# Mutating a nanobody against a Pseudomonas Rap1a domain protein

Target sequence: MASAANYATCLLDKLPGVENQAATTAAVVMCEADYPGGMAKVPQGDSRGVFASYRSGSECTLEKSRDTRFVRAVQLISSACHRLYDQPQPPTRKPDLFDEFNIKP

Starting nanobody sequence: EVQLVESGGGLVQAGGSLRLSCAASGSISSIDFMGWYRQAPGKQRVVVASIKSGRPPKYSNSVKGRFTISRDNAKNTVYLQMNSLKPEDTAVYYCWLITFDYELYWGQGTQVTVSS

Structure prediction before any mutation:
């Protein structure tokens, strides 16, 4: 079963293995061009489910950044992983308007 | 070395049109992506339009139906035809391109101002 492609899945496709800022920036620009609106259009937890490849954003980050040495690229991988695989209702934090109205970014 | 040269910006009344051009000069490998960002004062830059080799152009929702991106591969040039301009289109417009070997180049930016 495949989830729909989006900005976060694009980052996870292009960023693993990049070694410098130039390649990292090019990947981001390509993903922004393919998915206008970027991360804001990715529902929190969009890749969770019974058939999910990872149980959490942290597991996703570990696996996807295994061969990635450039810190900025790892940060972006982590951001995409946590967006896709962390629970839609984050642990206790200050209430925000979106959670109160049951609206996800 | 590669330089991107932008032209076509300026002041225009709402409802008007402008055509932006961005030409790559110098020795450049095969170009995969070309496109435009814009950045309004105090805002983050956002994608406007892009065109990838072998694929139809893509547009942000805010410009669909009003803007048209095109490219001339022989001249390594990307164009943005902007019709039905609105004050919210006021921004600095930056062209960019990415080669098949992941080299990214940026233009210096050209100001577009749409008066109400």
């Amino acid at each position: 079963m495949a989830s729909a492609a989006n900005y976060a899945t694009c980052l996870l496709d292009k960023l693993p293995g990049v070694e410098n800022q130039a390649a990292t920036t090019a990947a981001v620009v390509m993903c922004e061009a393919d998915y206008p609106g970027g991360m804001a259009k990715v529902p929190q937890g969009d890749s969770r489910g019974v058939f999910a490849s990872y149980r959490s954003g942290s597991e996703c980050t570990l696996e996807k950044s295994r061969d990635t040495r450039f810190v900025r690229a790892v940060q972006l991988i982590s951001s995409a992983c946590h967006r896709l695989y962390d629970q839609p209702q984050p642990p206790t934090r200050k209430p925000d308007l979106f959670d109160e109205f049951n609206i996800k970014p | 070395e590669v330089q991107l040269v932008e032209s076509g910006g300026g002041l225009v009344q709402a409802g008007g049109s402008l055509r932006l051009s961005c030409a790559a000069s110098g020795s450049i490998s095969s170009i995969d992506f070309m496109g435009w960002y814009r950045q309004a004062p105090g805002k983050q830059r956002v994608v406007v339009a892009s065109i990838k080799s072998g694929r139809p152009p893509k547009y942000s929702n805010s410009v669909k139906g009003r803007f048209t991106i095109s490219r001339d591969n022989a001249k390594n040039t990307v164009y943005l035809q902007m019709n039905s301009l609105k004050p919210e289109d006021t921004a600095v417009y930056y062209c960019w391109l990415i080669t098949f070997d992941y080299e990214l180049y940026w233009g210096q930016g050209t100001q577009v101002t749409v008066s109400s």

The target is a Rap1a immunity protein domain-containing protein from Pseudomonas, or possibly one domain of it. Its site comprises the helical residues T25, A26, V29, M30, E32, A33, D34 and K41, along with P36 in a loop. The binder is a 116-residue nanobody, whose variable loops are called CDR1, CDR2 and CDR3. Numbering runs sequentially along each chain and follows no antibody scheme.

Every structure here is computed, and every binding outcome is inferred from those structures rather than measured. Each candidate is made from the running best, initially the starting nanobody, and compared with it.

## K58A

The binder's K58, in CDR2, rests against target D34 and hydrogen-bonds to its backbone. What happens when it is cut back to alanine?

Predicted binding is greatly reduced, and the starting design stays. No reliable bound arrangement emerges, probably because alanine has neither the reach nor the side-chain donor to hold D34.

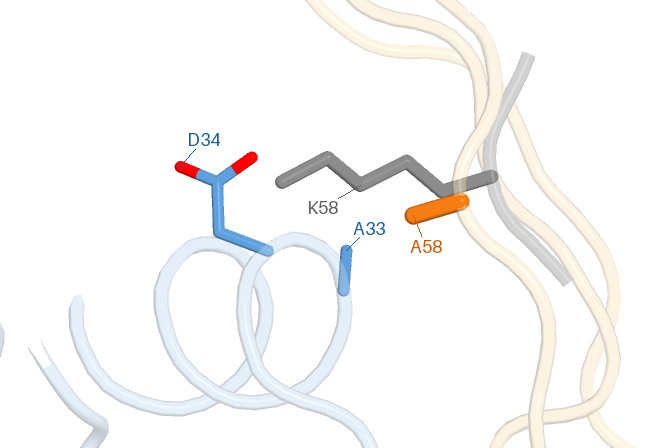
K58A beside target A33 and D34, with the old side chain in gray, the new one in orange and target residues in blue. Dashes in these pictures mark polar contacts in a single prediction; the text counts only contacts that most of the models share.

## D32Q+Y59N

Binder D32 in CDR1 only grazes target M30, and binder Y59 in CDR2 only grazes target P36. How do two amide side chains fare in their place?

The pair is predicted to be strongly deleterious and is dropped. The candidate cannot be placed on the target with confidence. Such faint original contacts do not explain this, and neither mutation can be singled out.

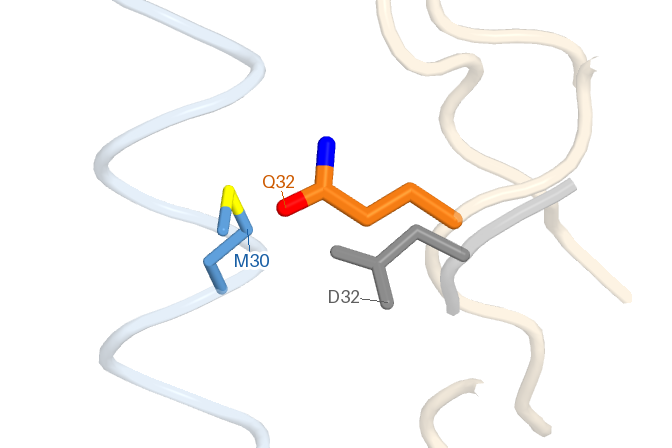
The D32Q mutation, shown with target M30.

## F33Y+F100P

In the binder, CDR1's F33 lies against target M30, A33 and D34, while CDR3's F100 makes no lasting contact. What follows from adding a hydroxyl to the first and turning the second into proline?

Predicted binding is improved, and this candidate becomes the running best. Y33 keeps the ring's packing and adds a hydrogen bond to target D34. P100 stays off the target, and binder L104 gains contact with target V29. A hydroxyl suits an acidic neighbor, so the new bond is a plausible cause, although the two mutations are not tested apart.

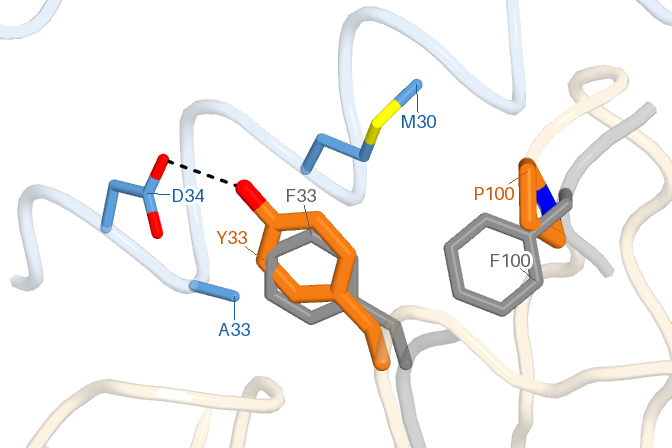
F33Y+F100P, shown with target M30, A33 and D34.

## R55F

The binder's R55, in CDR2, forms a salt bridge with target D34. What does an uncharged aromatic ring do here?

The mutation is predicted to be about neutral, and the running best keeps R55. F55 has no steady hold on the target. The salt bridge therefore seems to contribute little, perhaps because D34 has other polar partners in binder Y33 and K58.

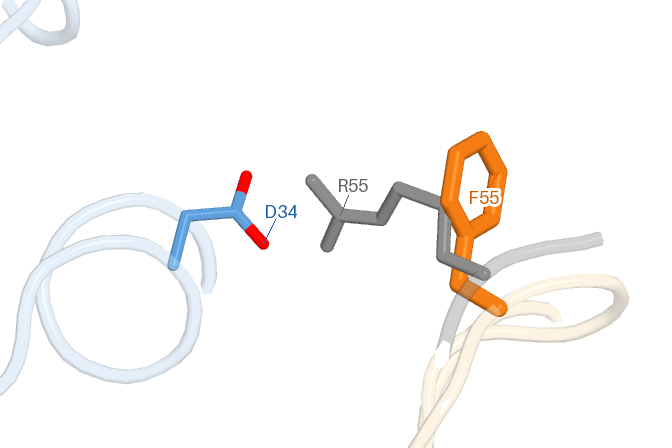
R55F, shown with target D34.

## Y33H

Binder Y33 covers target M30, A33 and D34 and hydrogen-bonds to D34. How does histidine, a smaller polar ring, compare?

It is predicted to be deleterious, so Y33 stays. H33 still bonds to D34, but the ring's packing is gone, and binder K58 no longer packs against D34 either. The hydrogen bond alone appears insufficient without a ring broad enough to cover the helix.

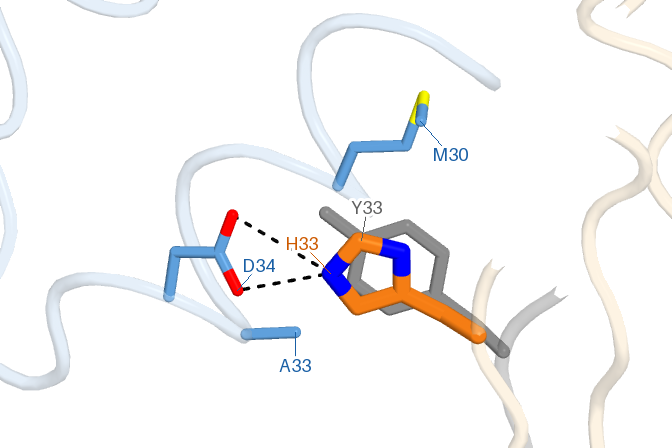
Y33H beside target M30, A33 and D34.

## K58H

Binder K58 leans on target D34 and donates a hydrogen bond to its backbone. What is the effect of histidine, which can also be a donor?

Predicted binding is sharply reduced, and lysine is retained. As with alanine, no dependable complex is modelled. Both replacements are shorter than lysine and largely or wholly uncharged, which suggests that reach, positive charge or both matter here.

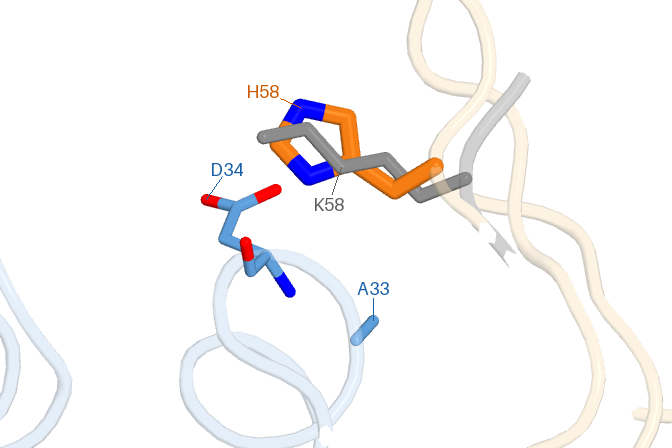
K58H beside target A33 and D34.

## Y102V

Y102, in the binder's CDR3, sits against target A26 and M30. What comes of trading its ring for a small branched side chain?

The trade is predicted to be beneficial, and V102 joins the running best. Valine only brushes A26 and M30, and binder I98 loses its contact with target A26. The contacts do not account for the gain. One possibility is that the bulky ring hinders the seating of the rest of the loop.

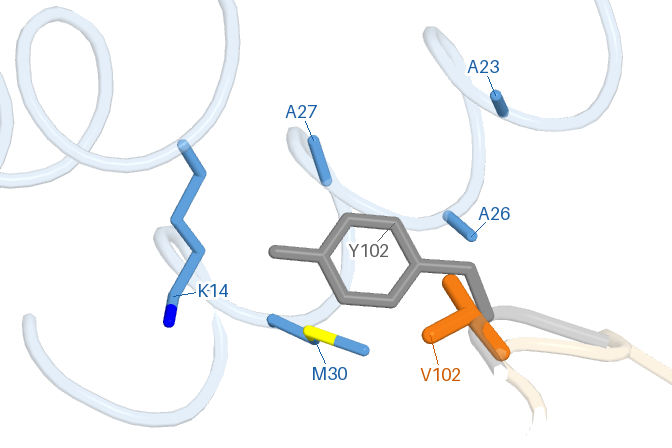
Y102V, shown with target K14, A23, A26, A27 and M30.

## R55L+Y59E

Binder R55 pairs with the charge of target D34, and binder Y59 lightly touches target P36. What if they become leucine and glutamate?

Together they are predicted to be highly deleterious, and neither is kept. Neither new residue holds a contact with the target. Binder Y37 gains packing on target E32, but binder K58 loses its packing on D34. Since R55F gives up the salt bridge at little cost, the explanation may be an added negative charge near an acidic patch, or the loss of the Y59 ring. The paired change leaves this open.

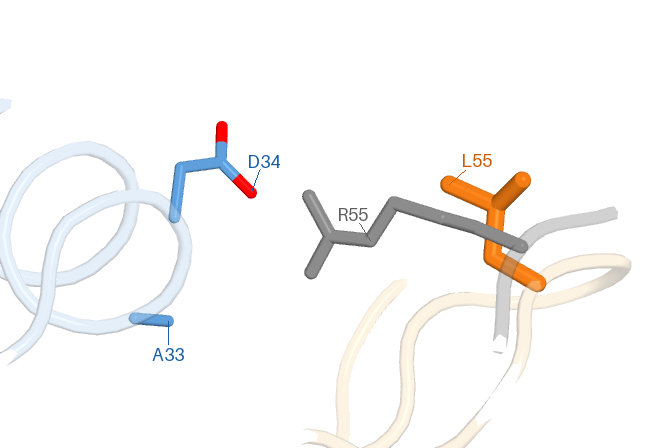
The R55L mutation, shown with target A33 and D34.

## S50N

In the running best, S50 of CDR2 rests on target A33, though without the backbone hydrogen bond it makes in the starting design. How does asparagine do?

Predicted binding is improved, and N50 is carried forward. It keeps the packing and hydrogen-bonds to the backbone of A33. The slightly longer amide probably reaches the carbonyl more readily than serine's hydroxyl does.

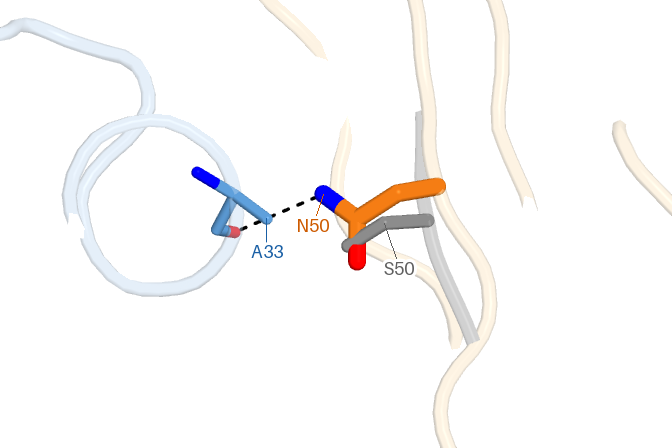
S50N beside target A33.

## L104F

The binder's L104, in CDR3, nestles against target T25, A26 and V29. What does a larger, aromatic hydrophobic residue bring?

It brings a large reduction in predicted binding, so leucine remains. The candidate has no convincing placement on the target. These small target side chains likely let the helix approach closely, leaving too little room for a rigid ring.

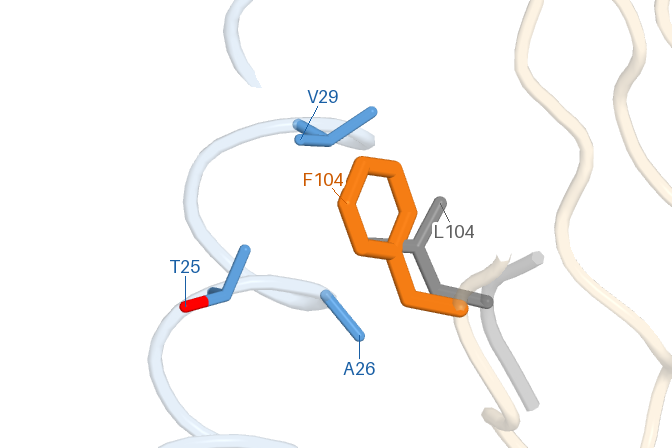
L104F beside target T25, A26 and V29.

## N50G+K52E

Binder N50 touches target A33 and bonds to its backbone, while K52, also in CDR2, just skims target D34. What results from glycine at 50 and glutamate at 52?

This candidate is predicted to be strongly deleterious and is set aside. Its bound position is uncertain. Glycine removes the bonding amide, and glutamate puts a like charge near D34, so either or both could be responsible.

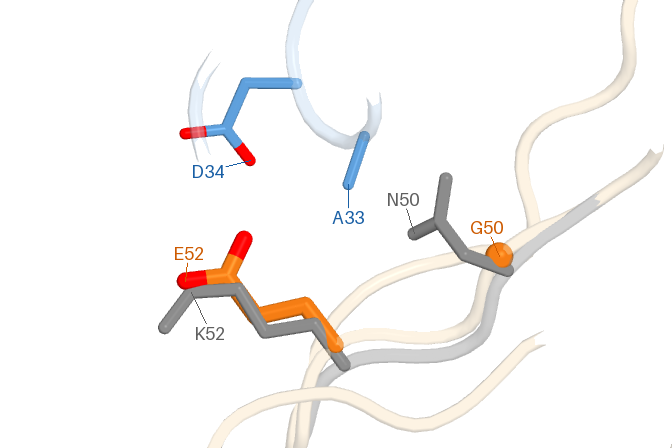
N50G+K52E with target A33 and D34, the candidate overlaid on the earlier design's pose.

## N50L+R55M

Binder N50 packs and hydrogen-bonds at target A33, and binder R55 bridges to target D34. How do nonpolar side chains of roughly similar size perform?

Predicted binding is heavily reduced, leaving the running best as it is. No trustworthy complex results. Leucine cannot bond to the A33 carbonyl and may shield it from water. Given the neutral R55F result, position 50 is the likelier cause, though it is not isolated.

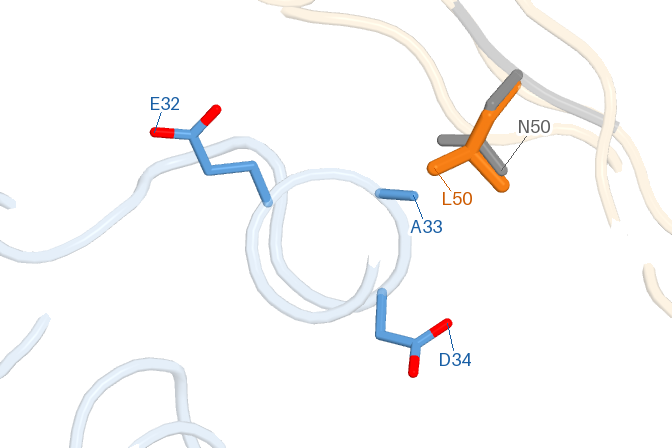
N50L with target E32, A33 and D34, the candidate overlaid on the earlier design's pose.

## Y59W

Binder Y59 makes only glancing contact with target P36. What difference does a larger ring make?

Predicted binding is essentially unchanged, and tyrosine stays. W59 touches P36 just as lightly, so the added surface seems to go unused. Both candidates with a nonaromatic residue here fare badly, which might mean that a ring supports the binder's own structure, but each carries a second mutation.

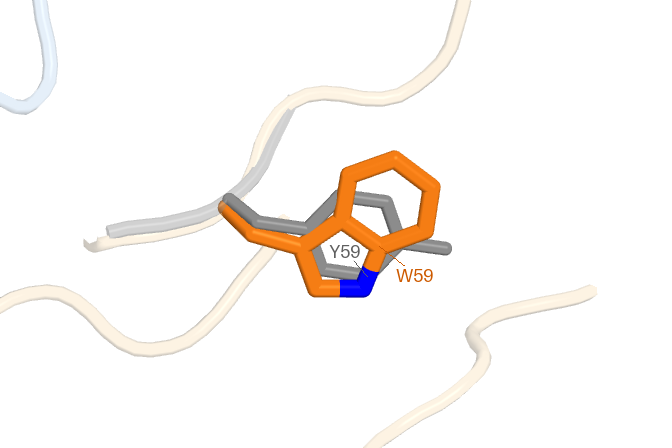
Y59W, with no target residue near enough to be drawn.

## N50I+R55Y

Binder N50 meets target A33 through packing and a backbone hydrogen bond, and binder R55 forms an ion pair with target D34. What about isoleucine and tyrosine?

The combination is predicted to be severely deleterious and is not adopted. The model finds no settled way to dock it. Isoleucine is branched close to the backbone and has no side-chain donor, so it plausibly fits poorly against A33. A contribution from Y55 cannot be excluded.

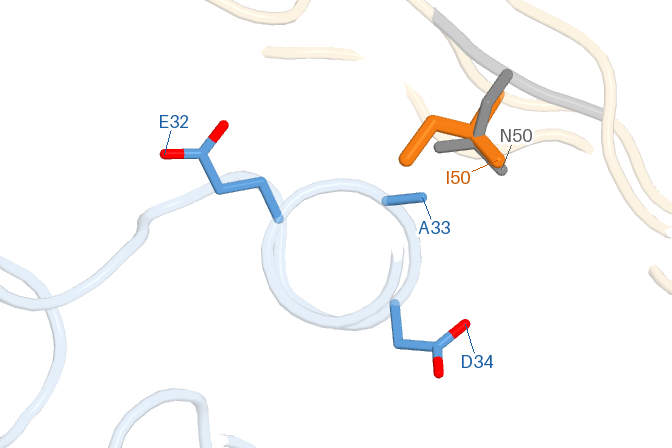
N50I with target E32, A33 and D34, the candidate overlaid on the earlier design's pose.

## I98W

I98, in the binder's CDR3, presses on target V29 and M30. How does tryptophan fare against this nonpolar patch?

Predicted binding is greatly reduced, and I98 is kept. The complex is no longer modelled with confidence. Both side chains are hydrophobic, so size and shape are the likely problem: the indole may hold the helix away from the binder.

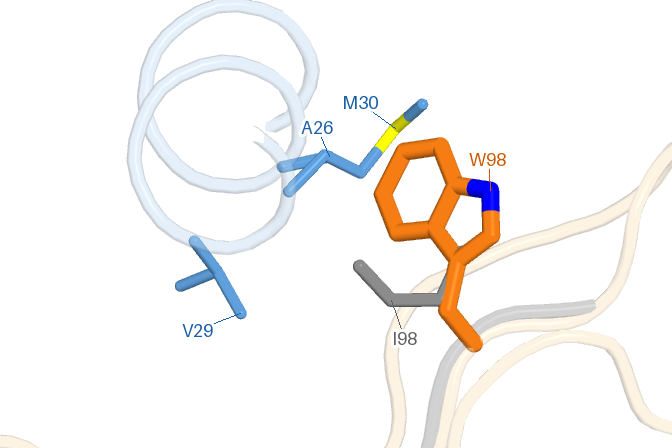
I98W with target A26, V29 and M30, the candidate overlaid on the earlier design's pose.

## I31N+N50S

Binder I31, in CDR1, has no consistent target contact, while binder N50 lies on target A33 and bonds to its backbone. What happens when 31 turns polar and 50 returns to serine?

The pair is predicted to be strongly deleterious and is discarded. N31 stays clear of the target, S50 scarcely reaches A33, and binder V47 picks up contact with A33. The lost hydrogen bond probably matters. However, this loss is larger than the earlier gain from S50N, so I31N may also play a part, perhaps by altering CDR1.

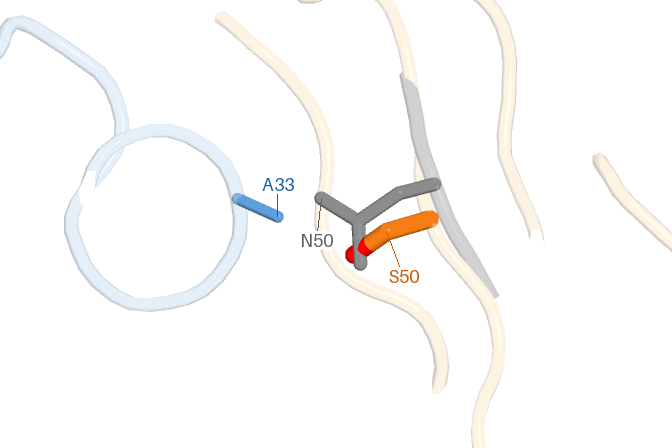
The N50S mutation beside target A33.

## N50Q+I98F

Binder N50 packs and bonds at target A33, and binder I98 contacts target V29 and M30. What do a longer amide and an aromatic ring do together?

Predicted binding is much reduced, and the running best stands. No reliable binding mode appears. Glutamine may overshoot the A33 carbonyl, and phenylalanine may crowd the helix as proposed for tryptophan, but their effects cannot be separated.

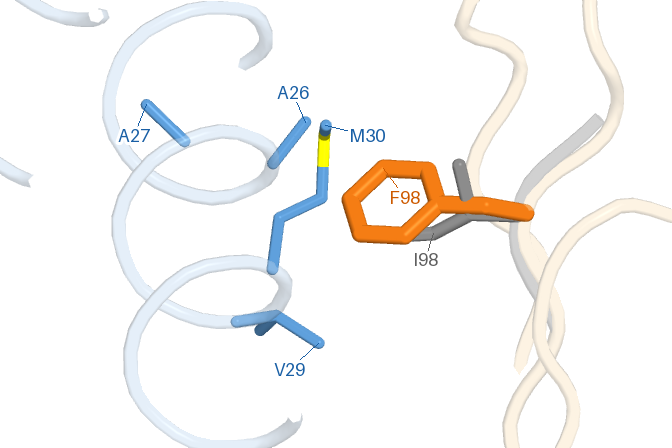
I98F with target A26, A27, V29 and M30, the candidate overlaid on the earlier design's pose.

## F33Y+S50N+F100P+Y102V

The best design overall carries these four mutations. Its predicted binding is greatly improved over the start, and its interface is modelled with confidence.

Final sequence: EVQLVESGGGLVQAGGSLRLSCAASGSISSIDYMGWYRQAPGKQRVVVANIKSGRPPKYSNSVKGRFTISRDNAKNTVYLQMNSLKPEDTAVYYCWLITPDVELYWGQGTQVTVSS

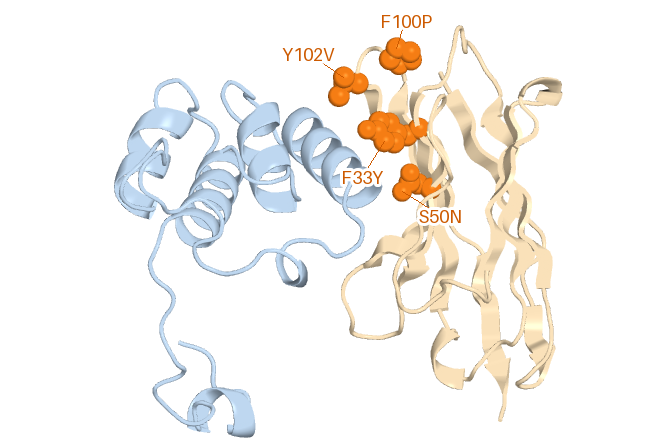
The whole final complex, with the target in pale blue, the binder in pale orange and side chains that differ from the start as orange spheres.

## What this target wants from a binder

Around target A33 and D34, the predictions favor hydrogen-bond donors of suitable reach: binder N50 for the A33 backbone, K58 for the D34 backbone, and Y33, which bonds to D34 while its ring covers M30 and A33. The salt bridge from binder R55 appears dispensable, and binder position 59 accepts tyrosine or tryptophan.

Along target T25, A26, V29 and M30, they favor moderately sized aliphatic side chains, namely binder I98, V102 and L104, with V102 resting on M30 in the final model. Binder W96, W106 and Y37 also meet target V29, and Y37 and V47 meet target E32, but these positions are untested.

The predictions argue against aromatic bulk at binder positions 98 and 104, a shorter residue at 58 and histidine at 33. Less certainly, because the evidence comes from paired mutations, they also disfavor glycine, nonpolar or longer residues at 50, and new acidic residues in CDR2.